# Side-chain changes in a minibinder against a peptidase C39-like protein

The target was a peptidase C39-like domain-containing protein from Bacillota.

Target sequence: MNSNFYKIPCKKEQLWQGCILASIAHAIMVAHYPEMSNEHSWDGMNYSTQDSSGTRGTITFSDKYYVGAFRNDNSERLNNKDGVLKYIQYFNGVPQDIIKLSEEEALQYLLEDINGKTIPVITTAFWGDENDGFSNDKINDFKENGGFLLEVQMMEIDKAINEWKEYYEMTQKQVDLLISIYKRKENSPNEIITLSEKEIDKIGTEDKEGLYESKISFEEIGIQWEN

Starting binder sequence: GLLQLRQAKSKVFDQFDFVYRIIAIKADGDDEDEEAKEAEIEELLASIESKRIGVIEILEEVIGEGGLTDAEEASISFIQRHQKLVDKMVAAL

Predicted structure:
């Protein structure tokens, strides 16, 4: 933590909360838009997000740290063949515990096969703890090379709720459900939450295939359905 | 083991990227390059199938070795669920 790191304005708990809020909104609305089901996903401590324009990233949340990386397929950084092979450059000066966490977790979602080798291919990375966030990239380079995917997740919660409402065109019932579930999840982050039939009804569709996708998305974040 | 499952996770996410590229090409109203668009879509579909086959081969090898840890079972479930999702998206193309 003593190199020339640039500040990224996100603390671990705040970032986790933003990612969870996004994931709850996603789980509600995927019932209506199942083709968007992969835009947010969780695999244990790993949150992945992916847009429709060739950018994705994964963030790992541990007890002490978070670490994340992105690949923006449109980044000029991918045109440098030597640089593409050296993912470790984005971790110059980073504590070994955090590098190990990234190599064991987040980077595992960003692998490519290049010249007979399987390696991470990323265009930016960041990490932090309860107090601070950092990158080897300046904030604008971080954003351009994939960090823009976290714009809403890094917002204050009330603003982020409004952004998800507009993005998904959520009804007030769906927004109320989002807020209610978020507050339960915030208060009991490691507990399994069970949604009642009345809560499930607020999702606002009877489409069984859409509801199945919604149910699976909720299960990824520890939220199950009664019945 | 887990090393093999790491490749499968990444291959699943690659397939989503390719599907979205196909959707974007189809939504483009510029009809001047229709032969190029069709060739690109075919190449993307071939890439999706190649990645899909890679996922299947990895899962069959890992499952066939047996002795799965809880971590391996969780990873397999994650991979299978997302592969089914991408398969649905491809079928809807």
């Amino acid at each position: 933590m003593n190199s020339n790191f640039y500040k990224i304005p996100c603390k671990k708990e705040q970032l986790w909360q933003g990612c969870i809020l996004a994931s709850i909104a996603h789980a509600i609305m995927v019932a209506h838009y199942p083709e968007m089901s992969n835009e947010h996903s969780w695999d244990g401590m790993n949150y992945s997000t992916q847009d429709s324009s060739g950018t994705r990233g994964t963030i790992t949340f541990s007890d002490k740290y978070y670490v994340g990386a992105f690949r923006n397929d449109n980044s000029e950084r991918l045109n440098n063949k030597d640089g593409v092979l050296k993912y470790i450059q984005y971790f110059n000066g980073v504590p070994q515990d955090i590098i190990k966490l990234s190599e064991e977790e987040a980077l595992q979602y960003l692998l490519e096969d290049i010249n007979g080798k399987t390696i991470p291919v990323i265009t930016t990375a960041f990490w932090g703890d309860e107090n601070d966030g950092f990158s080897n990239d300046k904030i604008n380079d971080f954003k351009e090379n994939g960090g823009f995917l976290l714009e809403v997740q890094m917002m204050e919660i009330d603003k982020a709720i409004n952004e998800w409402k507009e993005y998904y065109e959520m009804t007030q019932k769906q927004v109320d459900l989002l807020i209610s579930i978020y507050k339960r999840k915030e208060n009991s982050p490691n507990e399994i939450i069970t949604l009642s039939e009345k809560e499930i009804d607020k999702i606002g569709t009877e489409d069984k295939e859409g509801l199945y996708e919604s149910k699976i998305s909720f299960e990824e974040i520890g939220i199950q359905w009664e019945n | 083991g887990l090393l093999q499952l790491r490749q499968a996770k990444s291959k699943v996410f690659d397939q989503f990227d390719f599907v979205y590229r196909i959707i974007a090409i189809k939504a483009d109203g510029d009809d001047e390059d229709e032969e190029a668009k069709e060739a690109e879509i075919e190449e993307l579909l071939a890439s999706i199938e190649s990645k899909r086959i890679g996922v299947i081969e990895i899962l069959e090898e890992v499952i066939g070795e047996g002795g799965l840890t809880d971590a391996e079972e969780a990873s397999i479930s994650f991979i299978q669920r997302h592969q089914k999702l991408v398969d649905k998206m491809v079928a809807a193309l």

All structures and binding outcomes here were predicted by computation, and none was measured in an assay.

## 1. R6A and D14S

The mutant carrying R6A and D14S was predicted to bind far more tightly than the starting design, and it became the incumbent, the best design so far. Both changes lay in binder helix 1. A6 still rested against target Q108, as R6 had. Binder D14 had formed salt bridges with target R56 and R71 but sat near the like-charged E112, whereas S14 only grazed all three. Binder S10 traded its hydrogen bond to target R56 for bonds to the backbone of Q108 and L110. Relief of charge repulsion may have helped, although neither change was tested alone.

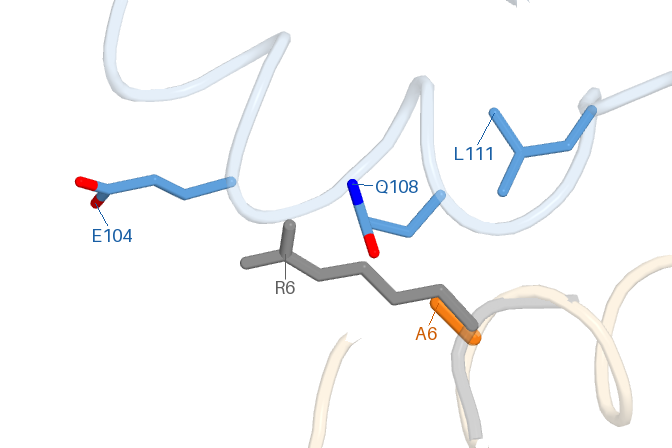
R6A near target E104, Q108 and L111, with the old side chain gray, the new one orange and target residues blue. Throughout, dashed lines are the polar contacts of just the one model drawn; only those that persist from model to model count as bonds in the text.

## 2. K9R

For K9R in helix 1, the prediction was much weaker binding than the incumbent's, so lysine stayed. Binder K9 had paired with target D43 and leaned on Y109. Arginine preserved the positive charge, but the mutant could not be placed reliably on the target, leaving no contacts to explain the loss.

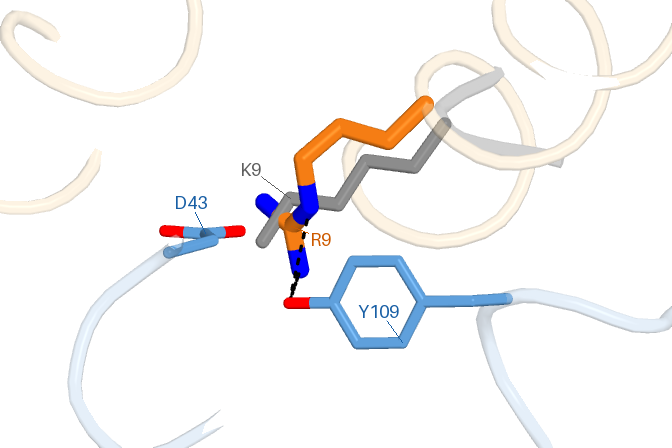
K9R beside target D43 and Y109.

## 3. F13V, F16I and K88Y

As a variant of the incumbent, the F13V, F16I and K88Y mutant was a far weaker predicted binder. Binder F13 had lain against target S48, R56 and Y109, of which valine reached only R56. Binder I16 kept the contact with target N38. In helix 3, Y88 gave up the lysine's salt bridges to target E209 and E213. Lost packing and lost charge pairing could both have contributed.

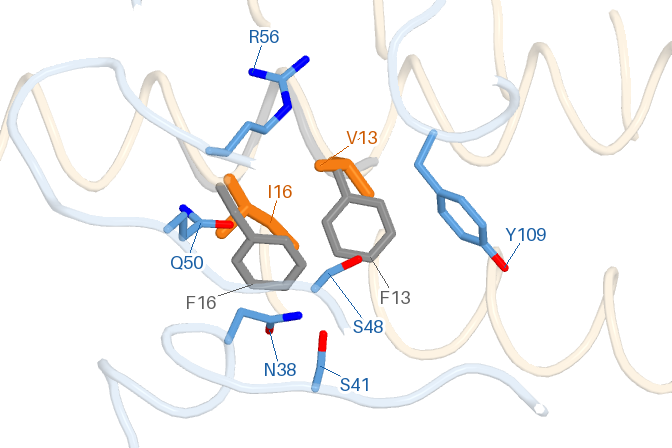
F13V and F16I among target N38, S48, R56 and Y109.

## 4. S14D, D17H and R81Y

Following S14D, D17H and R81Y, the target was expected to be bound far less well than by the incumbent. Binder D14 regained its salt bridges to target R56 and R71, along with its unfavorable neighbor E112. Binder H17 removed a like charge near target D73, hydrogen-bonded to Q50 and lay along G54, T55 and R56. In helix 3, Y81 still touched target I216 but lost the salt bridge to E220. The added contacts apparently did not repay the costs, which could not be assigned to one change.

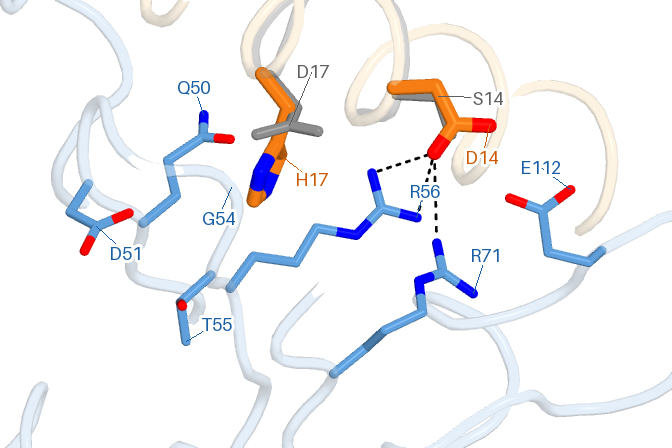
D17H and S14D with target Q50, G54, T55, R56, R71 and E112.

## 5. Q7L

The modelled complex with the Q7L mutant was tighter than the incumbent's, and the change was carried forward. Binder Q7, in helix 1, had touched and hydrogen-bonded to target T118. Leucine gave up that bond but nestled against L111, E112 and D113 as well as T118. Broader nonpolar contact probably explained the gain, since even acidic residues offer carbon atoms to pack against.

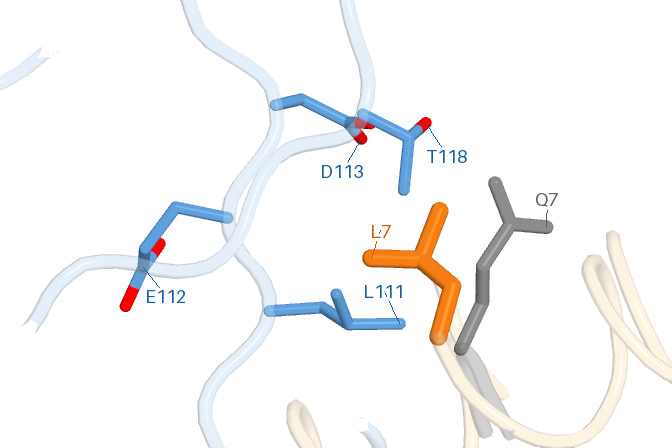
Q7L beside target L111, E112, D113 and T118.

## 6. L7Q and F13Q

Combining L7Q with F13Q greatly weakened predicted binding relative to the incumbent. Binder position 7 retreated to target T118 alone. Binder Q13 hydrogen-bonded to target N38 and still met R56, but lost S48 and Y109. Undoing the leucine likely cost something, and removing the aromatic ring may have added to it.

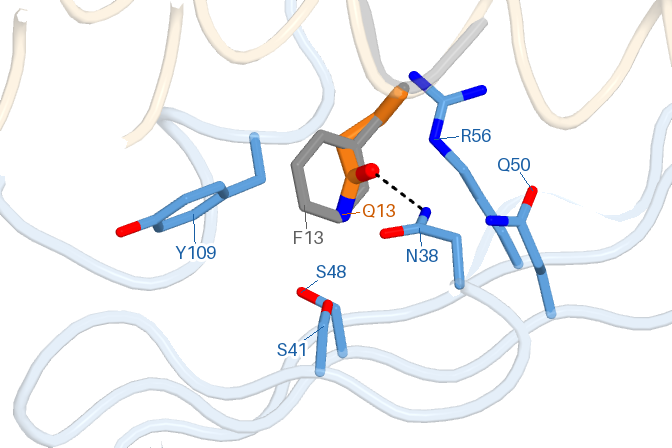
F13Q among target N38, S48, R56 and Y109.

## 7. F78W

The F78W mutant was computed to be about as effective a binder as the incumbent, which stayed in place. Binder F78, in helix 3, had rested on target D43, while the larger tryptophan only brushed it. That contact seemed to matter little in this setting.

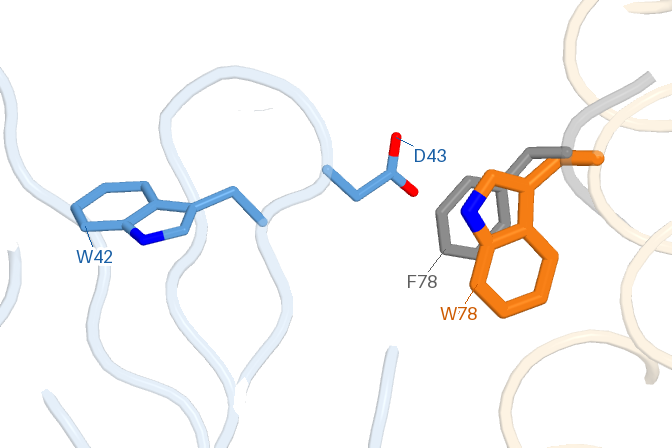
F78W near target W42 and D43.

## 8. L7K and K88H

After L7K and K88H, the target was predicted to be held far more weakly than by the incumbent. Binder K7 touched only target T118 and formed no salt bridge with E112 or D113, so nearby acids did not guarantee a partner for lysine. Binder H88 lost the salt bridge to target E209 and found no lasting replacement. Either loss could have mattered.

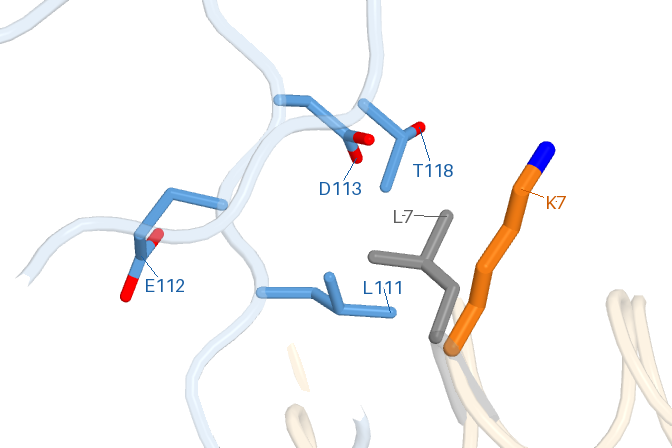
L7K with target L111, E112, D113 and T118.

## 9. A6K, K9R and F78W

The mutant combining A6K, K9R and F78W formed a tighter predicted complex and became the new incumbent. Where binder A6 had touched only target Q108, K6 also made a salt bridge with E105, hydrogen-bonded to the E104 backbone and lay against Y109. Binder R9 engaged target D43 and Y109, and W78 settled against S41.

Lysine's long stem and charged tip plausibly suited this mix of aromatic and acidic surface. Still, A6K was never tested alone. K9R by itself had fared badly in an earlier incumbent, which suggested that its effect depended on the surrounding sequence.

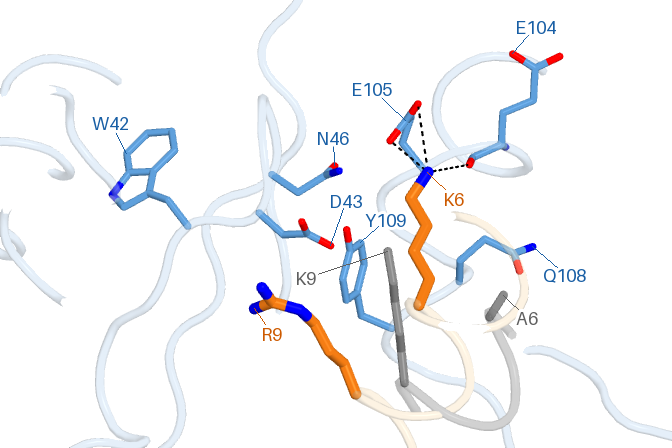
A6K and K9R among target D43, E104, E105, Q108 and Y109.

## 10. R9Y and S14N

With R9Y and S14N, predicted binding was essentially unchanged, and the incumbent was retained. Binder Y9 stayed against target D43 and Y109 without the salt bridge. Binder S14 by now hydrogen-bonded to target R56, R71 and E112; asparagine kept both arginines and bonded to the L111 backbone instead of E112. A neutral polar residue again seemed to suit position 14, although the two changes might have offset each other.

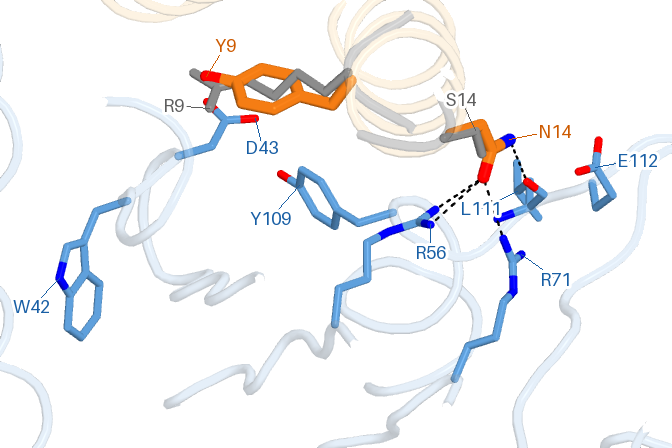
S14N and R9Y with target D43, R56, R71, Y109, L111 and E112.

## 11. L85I

As a variant of the incumbent, L85I was a roughly equal predicted binder and was not kept. Binder L85, in helix 3, had leaned on target E35, whereas isoleucine only skimmed P34, E35 and S37. Close packing against this loop appeared to contribute little.

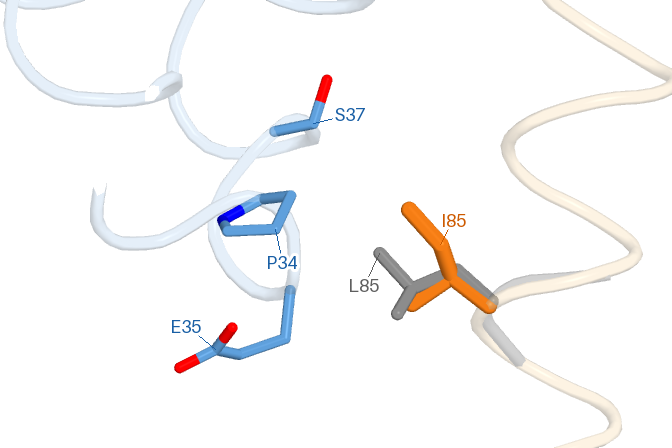
L85I beside target P34, E35 and S37.

## 12. K6A, F13L and S14I

Following K6A, F13L and S14I, expected binding fell far below the incumbent's. Binder A6 retained only target Q108. Binder L13 touched target Y109 in place of S48, Q50 and R56, and the nonpolar side chain of binder I14 could not replace serine's hydrogen bonds. The binder also shifted on the target, perhaps because several anchors along helix 1 were disturbed together.

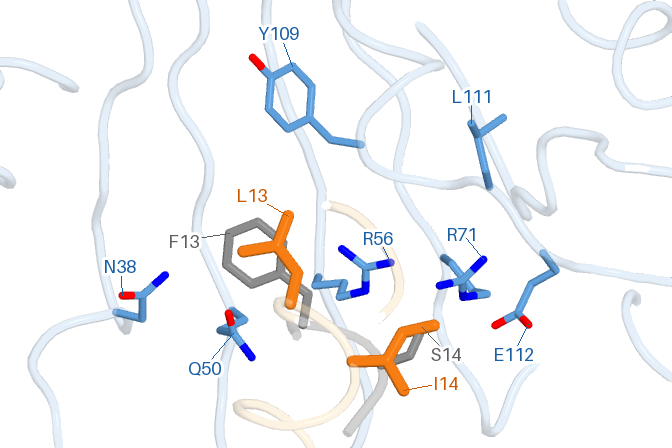
F13L and S14I among target Q50, R56, R71, Y109 and E112.

## 13. R9K, F13W and Y20Q

The complex with the R9K, F13W and Y20Q mutant was predicted to be far looser than the incumbent's. Binder K9 kept target D43 but lost Y109. Binder W13 spread over target N38, S41, S48 and Y109 while leaving Q50 and R56. Further along helix 1, Q20 kept target N38 and S52 and bonded to the E35 backbone, but lost D51. The larger ring at position 13 may have fitted poorly, though the accompanying changes left this uncertain.

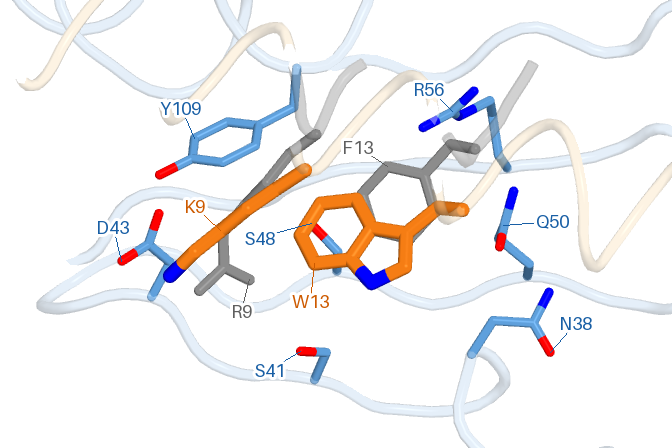
F13W and R9K with target N38, S41, D43, S48, Q50, R56 and Y109.

## 14. K6Y and R9K

For K6Y with R9K, the prediction was weaker binding than the incumbent's. Binder Y6 touched only target Q108, giving up E104, E105 and Y109. Binder K9 preserved the salt bridge to target D43 but not arginine's packing there or on Y109. The result was consistent with K6 and R9 working well as a pair.

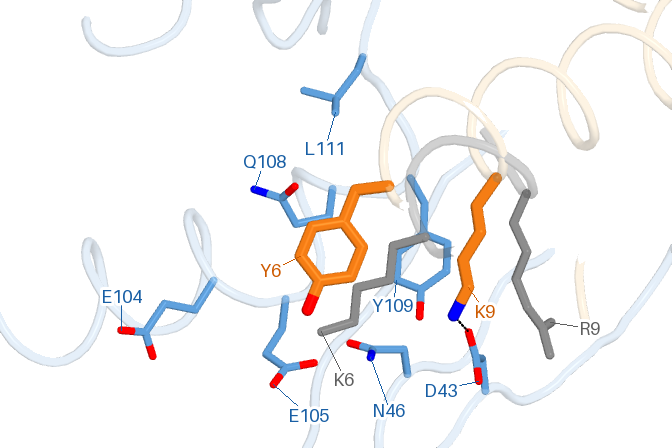
K6Y and R9K near target D43, E104, E105, Q108 and Y109.

## 15. S75Y and W78A

The S75Y and W78A mutant was a much weaker modelled binder than the incumbent. In helix 3, Y75 gained packing and a hydrogen bond with target D43, while A78 lost the contact with target S41. Binder R9 and K6 also lost their salt bridges to target D43 and E105, respectively. Tyrosine may have competed with R9 for D43, and removing the ring at position 78 may have withdrawn support.

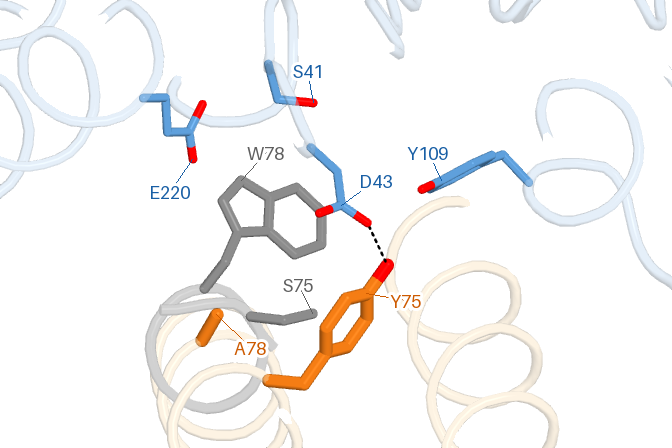
S75Y and W78A with target S41, D43, Y109 and E220.

## The best design and what the target favored

The best predicted binder was mutant 9, which ranked far above the start and had a confidently modelled interface. It differed from the start by R6K, Q7L, K9R, D14S and F78W.

Final binder sequence: GLLQLKLARSKVFSQFDFVYRIIAIKADGDDEDEEAKEAEIEELLASIESKRIGVIEILEEVIGEGGLTDAEEASISWIQRHQKLVDKMVAAL

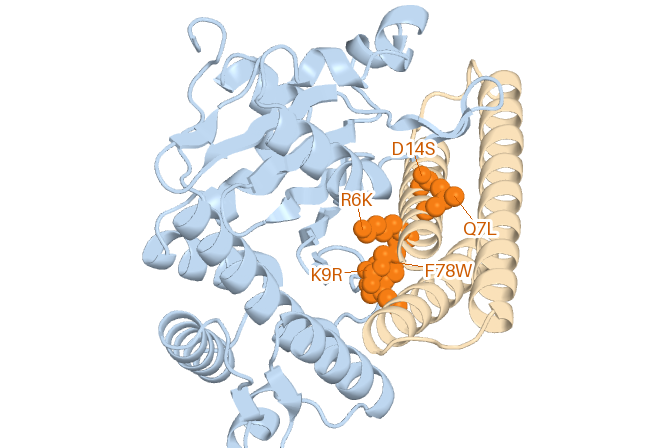
The final complex, with the target pale blue, the binder pale orange and side chains that differ from the start as orange spheres.

The predictions favored an interface carried mainly by binder helix 1. Leucine at position 7, against target L111, was the only gain isolated by a single change. Phenylalanine was preferred at 13, against target S48, Q50 and R56: every mutant replacing it fared far worse, though each carried other changes. Position 14 favored a small, neutral hydrogen-bonding residue between target R56, R71 and E112. Lysine at 6 suited target E104 and E105, while position 9 favored a side chain reaching D43 and Y109, with the best choice depending on context.

In helix 3, the predictions favored keeping an aromatic ring at 78 and positive charges at 81 and 88, and tolerated isoleucine at 85. On the evidence of combined changes, they disfavored aspartate or isoleucine at 14, lysine at 7, and tyrosine at 75 together with alanine at 78.